Scientist: A tryptophan on one strand of the RstB2 protein offers its broad ring to an 84-residue minibinder.

The target sequence is: MPLTVVVIGCEHSQGLSKKDDKPYNFAQVNYLAPNKGWSSDKGACQAVGLDKKQIAMSPNPSLVSVFKGLEDEFPLLCELSLDADPENPARNIVVDIKPVEA

The starting binder is: SQEEIIQGTFDRLLDKFPDEDPSDLADIAENVFTRGGGPRPAEQYAEQFMNSVYVRNGKGEALREEENKKILVEIVAEVLEENQ

Backbone model:
Amino acid sequence: MPLTVVVIGCEHSQGLSKKDDKPYNFAQVNYLAPNKGWSSDKGACQAVGLDKKQIAMSPNPSLVSVFKGLEDEFPLLCELSLDADPENPARNIVVDIKPVEA
Amino acid sequence: SQEEIIQGTFDRLLDKFPDEDPSDLADIAENVFTRGGGPRPAEQYAEQFMNSVYVRNGKGEALREEENKKILVEIVAEVLEENQ
């Protein structure tokens, strides 16, 4: 199911963990959404404006290259395609991006 | 409802992790429960909290510690039971 949001970029991180030297390789899309704030019985945050949100993305170098090609157009309304994460099938991750056509 | 599960989880995260930024905990709870896919065992949700994109990026760092996984499982199990 696609997700239509204002995208501001992506990040792909890989290397070895400083804590235990285990390899890591993950990516995410950064996008903007209204800041909803929060409330609880001990306090609240009334928020105004936008918040930077993140959603997991396939750490596929080809997908990162597509984001690079759109770099000069961000912030940009885009359609994000989601599919099951092969490493964690209980969640969906972003596997494709395309601009919403005018 | 999903909104009740998210709120109940957030409330419990605030109680158990008082040193974490409440805005980060709220973002994490929303992220974990809004991805679709239907009901999951509490242990699966706990793993999603520990491996959240927010946690990987340094928000809610207490949630990634293995010693806190049991707490996350208990939180989610309680919330799911209350909303079923």

How do they meet?

Colleague: The structures and every change in binding here are computed, not measured. That tryptophan, target Trp38, meets binder Phe10, Pro22 and Ser23. Acidic binder residues pair with target Lys19, Lys36 and Lys53, and a binder loop lies against the target loop around Ala90.

Scientist: What does the replacement D15E do in the binder's first helix?

Colleague: Predicted binding is about the same. Asp15 only grazes target Lys42, and the longer glutamate finds no lasting partner. The start remains the running best.

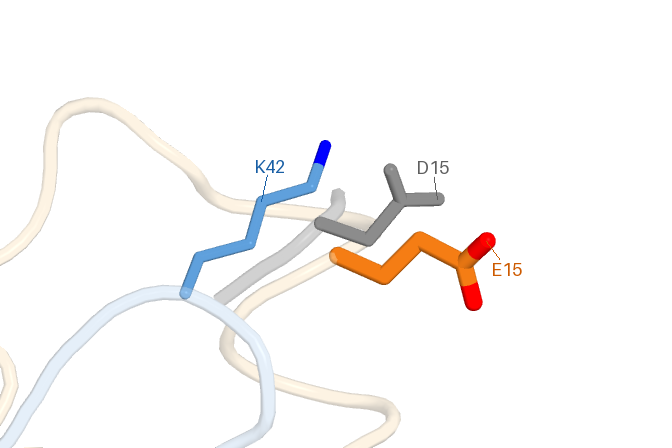
D15E beside target Lys42, with the old side chain gray, the new one orange and the target blue. Only one of the repeated predictions is pictured each time, with dashes for its possible hydrogen bonds; the text follows the consensus of the predictions, so the two can differ.

Scientist: And R40L, in the binder loop?

Colleague: That is a predicted gain, and it is carried forward. Arginine rests against target Ala90 and hydrogen-bonds to its backbone; leucine keeps only the packing. Removing a positive charge near target Arg91 may outweigh the lost bond.

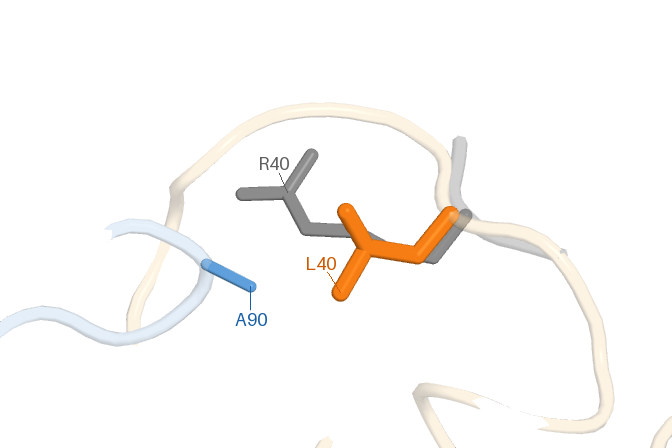
R40L beside target Ala90.

Scientist: What about G37V, in the same loop?

Colleague: This variant is a far better predicted binder and becomes the running best. Glycine merely brushes target Ala90 and Asn92. Valine lies against target Ala90 and Arg91, and its backbone hydrogen-bonds to that of Ala90. Binder Gln48 also gains a hydrogen bond to target Asn88. Replacing flexible glycine probably steadies the loop.

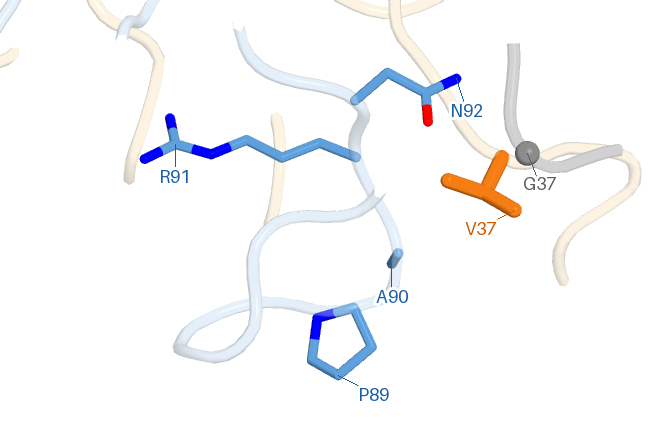
G37V with target Pro89, Ala90, Arg91 and Asn92.

Scientist: Suppose D27S and R35P in the second helix come with Q44V in the third?

Colleague: The predicted loss is large, so none is kept. Beforehand, Asp27 forms a salt bridge with target Lys53, Arg35 contacts target Ile55 and bonds backbone to backbone with target Asn92, and Gln44 skims target Ala90. The variant cannot be placed reliably on the target. Proline lacks a backbone amide hydrogen and might disrupt the Asn92 pairing, but no single replacement can be blamed.

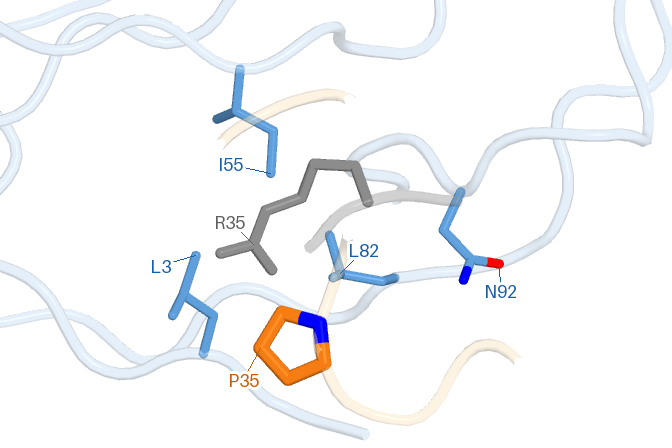
R35P, laid onto the earlier design's pose, with target Leu3, Ile55, Leu82 and Asn92.

Scientist: How does F10L fare, in the first helix?

Colleague: It is a poorer predicted binder, so Phe10 stays. Phenylalanine sits against target Trp38, which leucine hardly reaches. Although binder Val37 picks up contact with target Asn92, that apparently cannot make up for the ring-to-ring packing.

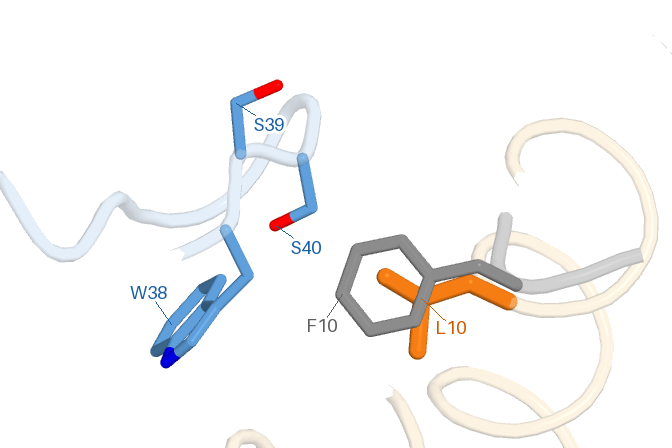
F10L with target Trp38, Ser39 and Ser40.

Scientist: And R35F?

Colleague: A predicted gain makes this the running best. Phenylalanine retains the backbone bond to target Asn92 and extends the packing from target Ile55 to Leu3 and Leu82. That hydrophobic patch plausibly suits a ring better than a charged side chain.

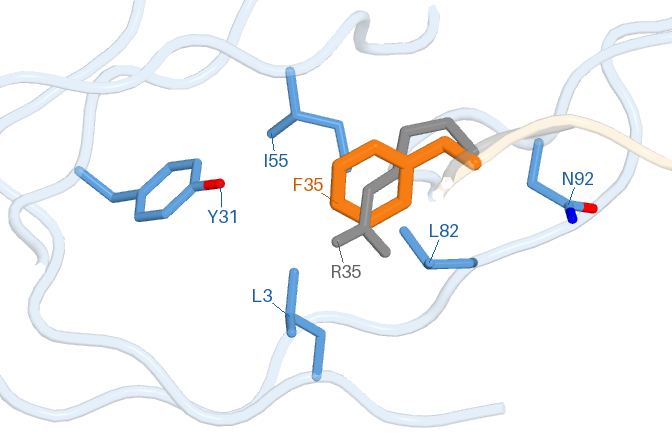
R35F with target Leu3, Tyr31, Ile55, Leu82 and Asn92.

Scientist: What happens with F10Q, V37N and, in the fourth helix, N57Y?

Colleague: Together they give a far poorer predicted binder and are dropped. Gln10 loses hold of target Trp38. Asn37 keeps the contacts with target Ala90 and bonds to the backbone of Pro89, but no longer rests on Arg91. Tyr57 leans on target Gln28 instead of hydrogen-bonding to it, and bonds to target Glu11. Losing the Phe10 ring probably contributes, as F10L suggests, though the effects are not separated.

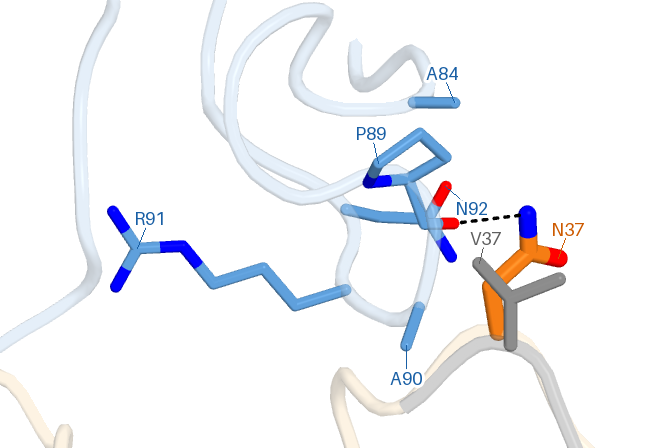
V37N with target Ala84 and Pro89 through Asn92.

Scientist: What does V37A do?

Colleague: Predicted binding hardly moves, and valine stays. Alanine gives up target Arg91 but preserves the packing and backbone bond with target Ala90, which suggests those matter more.

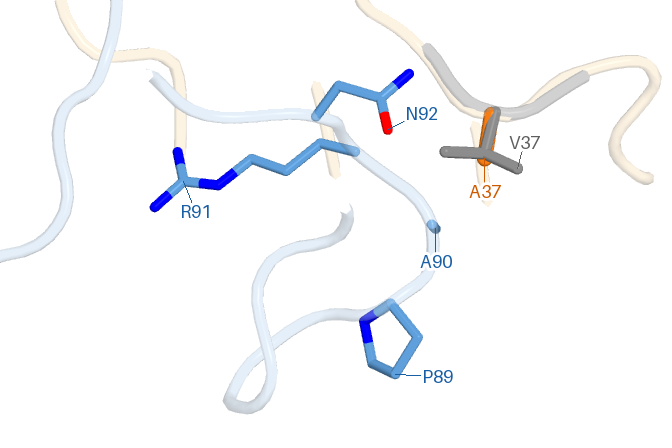
V37A with target Pro89 through Asn92.

Scientist: And L14P, in the first helix?

Colleague: There is no clear predicted change, so it is not adopted. Leucine's faint touch on target Ser40 disappears. Proline usually strains a helix, and the contacts do not explain why it is tolerated here.

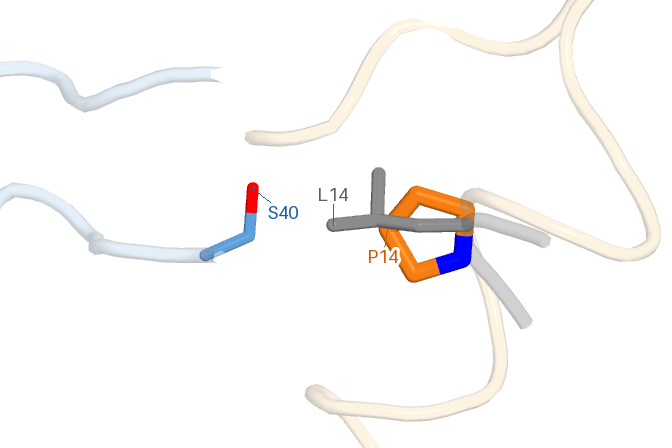
L14P beside target Ser40.

Scientist: How about S23N, G36A and K70E together?

Colleague: The variant is a better predicted binder, and all three are carried forward. In the second helix, Asn23 hydrogen-bonds to target Trp38 just as serine does. Ala36 in the loop, like glycine, only skirts target Ala90, Arg91 and Asn92. Position 70, in the fifth helix, has no stable target contact either way. The contacts leave this gain unexplained, and no one replacement earns the credit.

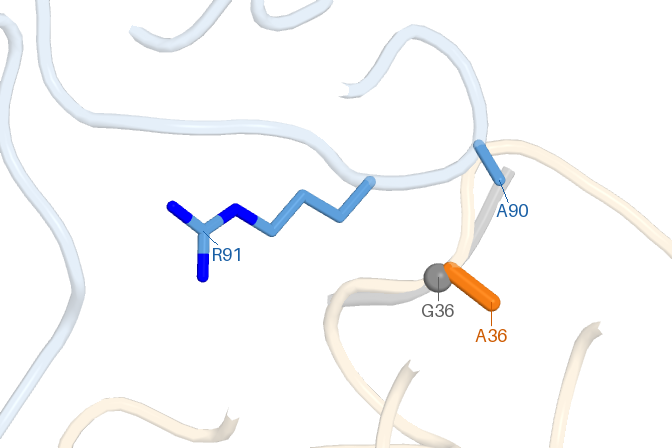
G36A with target Ala90 and Arg91.

Scientist: What comes of D11E, in the first helix?

Colleague: It is predicted to be level with the running best, which stands. Aspartate lightly touches target Ser39 and Ser40, while glutamate approaches the like charge of target Asp41 without evident cost.

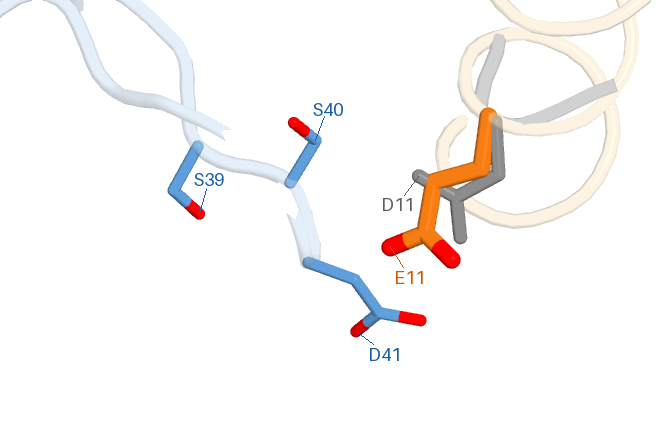
D11E with target Ser39, Ser40 and Asp41.

Scientist: And V37M?

Colleague: That brings a large predicted loss and is set aside. Valine fits against target Ala90 and Arg91, whereas the methionine variant has no dependable modelled arrangement. The longer side chain may not fit there, though that is only an inference.

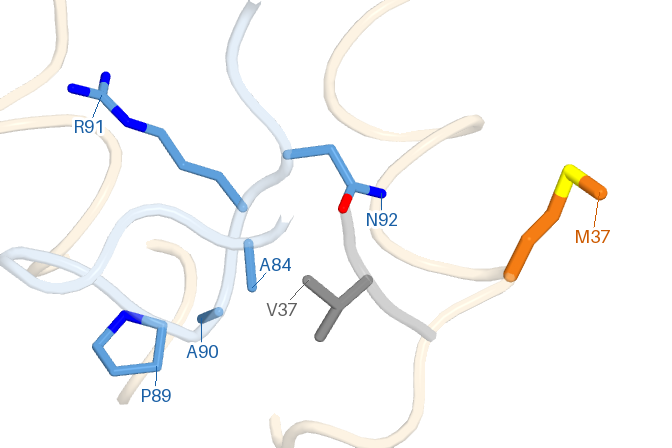
V37M, laid onto the earlier design's pose, with target Ala84 and Pro89 through Asn92.

Scientist: What about V37T?

Colleague: Predicted binding is much the same, so valine remains. Threonine keeps valine's contacts, adds packing with target Ala84 and Asn92, and hydrogen-bonds to the backbones of target Pro89 and Ala90. Binder Gln48 gains contact with target Ala90, while binder Asn51 loses its backbone bond to target Arg91. Threonine's valine-like size may count for more than its extra bonds.

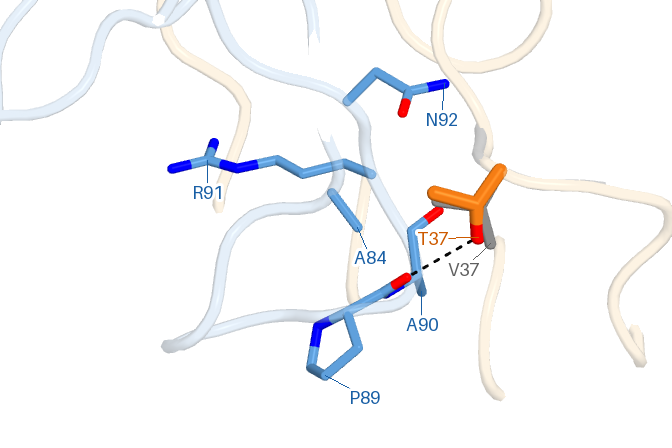
V37T with target Ala84 and Pro89 through Asn92.

Scientist: How does L40Y compare?

Colleague: It is a poorer predicted binder and is not kept. Both side chains rest on target Ala90. Binder Gln44 and Gln48 now do too, and binder Val37 reaches target Ala84, so the contacts do not account for the loss.

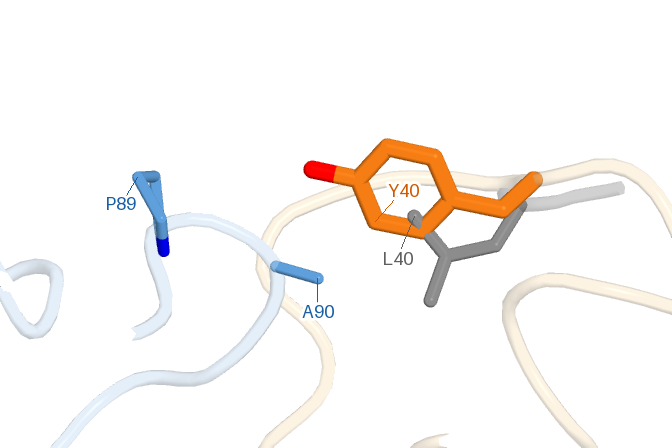
L40Y with target Pro89 and Ala90.

Scientist: And F35Y?

Colleague: Neither a gain nor a loss is predicted, and Phe35 stays. Tyrosine covers the same target Leu3, Ile55 and Leu82 and keeps the backbone bond to Asn92. The shared ring seems to do the work.

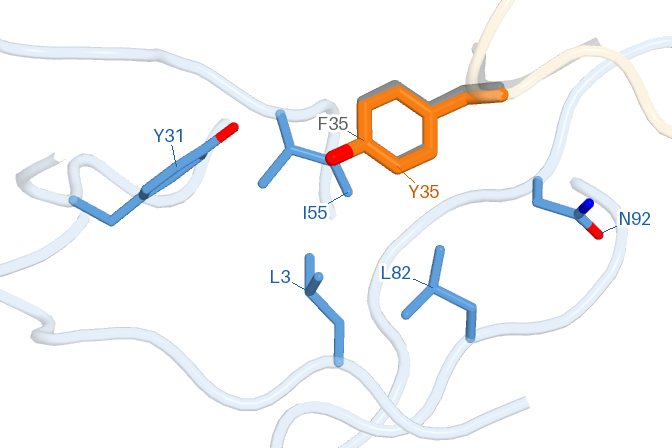
F35Y with target Leu3, Tyr31, Ile55, Leu82 and Asn92.

Scientist: What does L40K do?

Colleague: The variant is a far poorer predicted binder, so leucine is retained. Lysine still meets target Ala90, but binder Asn51 loses its backbone bond to target Arg91, and binder Val53 comes away from target Ile55 and Ala56. Arginine also trails leucine here, so positive charge near Arg91 may be unwelcome.

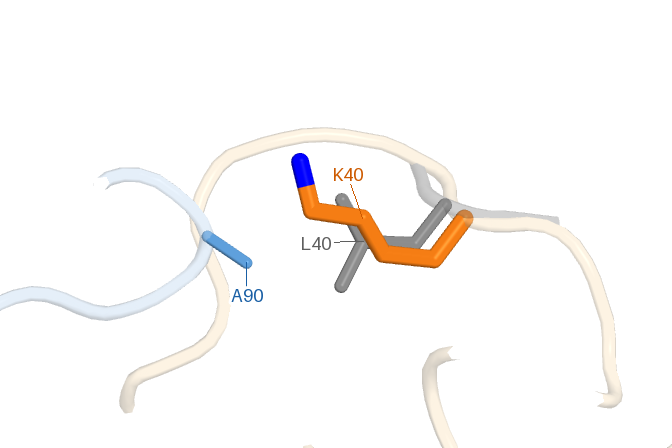
L40K beside target Ala90.

Scientist: What about E65A, in a later binder loop?

Colleague: Predicted binding holds steady, and the running best is unchanged. Alanine removes the salt bridge with target Lys19 and makes no lasting contact. A charge pair between two loops may be worth little when water competes for both partners.

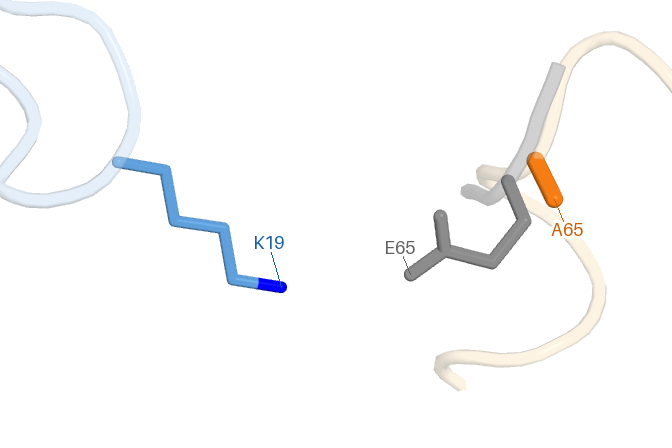
E65A beside target Lys19.

Scientist: And L14F?

Colleague: It makes no real predicted difference and is not taken up. Where leucine just brushes target Ser40, phenylalanine settles against both Ser40 and Trp38. Since proline is also neutral, this position seems to contribute little.

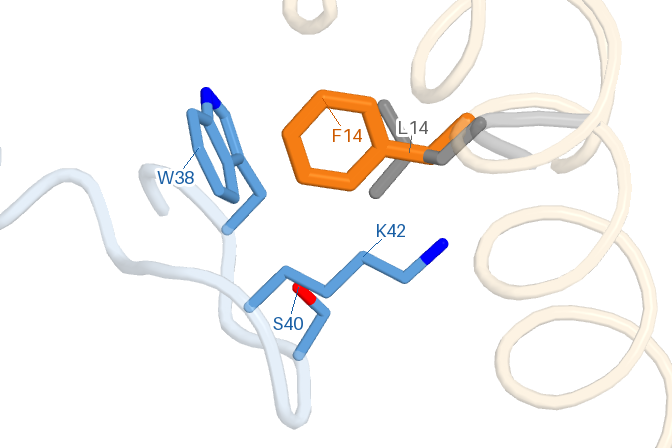
L14F with target Trp38, Ser40 and Lys42.

Scientist: Which design is best overall?

Colleague: The one carrying S23N, R35F, G36A, G37V, R40L and K70E, a far better predicted binder than the start, with a confidently modelled interface.

Its sequence is: SQEEIIQGTFDRLLDKFPDEDPNDLADIAENVFTFAVGPLPAEQYAEQFMNSVYVRNGKGEALREEENKEILVEIVAEVLEENQ

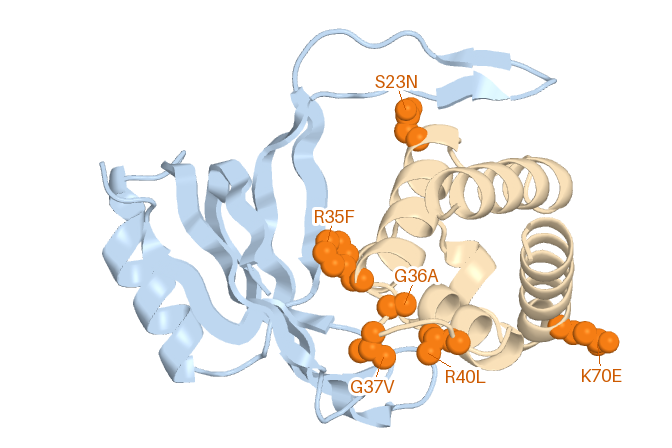
The final complex, with the target pale blue, the binder pale orange and side chains that differ from the start as orange spheres.

Scientist: So what does this target want from a binder?

Colleague: The predictions favor phenylalanine at binder position 10 against target Trp38, and phenylalanine or tyrosine at 35 over target Leu3, Ile55 and Leu82. Against target Ala90, they favor compact valine, alanine or threonine at 37, and leucine at 40. The best design pairs backbones from 35 and 37 to target Asn92 and Ala90. It also keeps binder Asp27 and Glu30 beside target Lys53, though neither is tested alone.

The replacements at binder positions 11, 14, 15 and 65 matter little. The predictions disfavor leucine at 10, glycine or methionine at 37, and tyrosine or a positive charge at 40, while proline at 35 is suspect only as part of a combination. Side chains that suit their patch in size and chemistry appear to count for more than added contacts.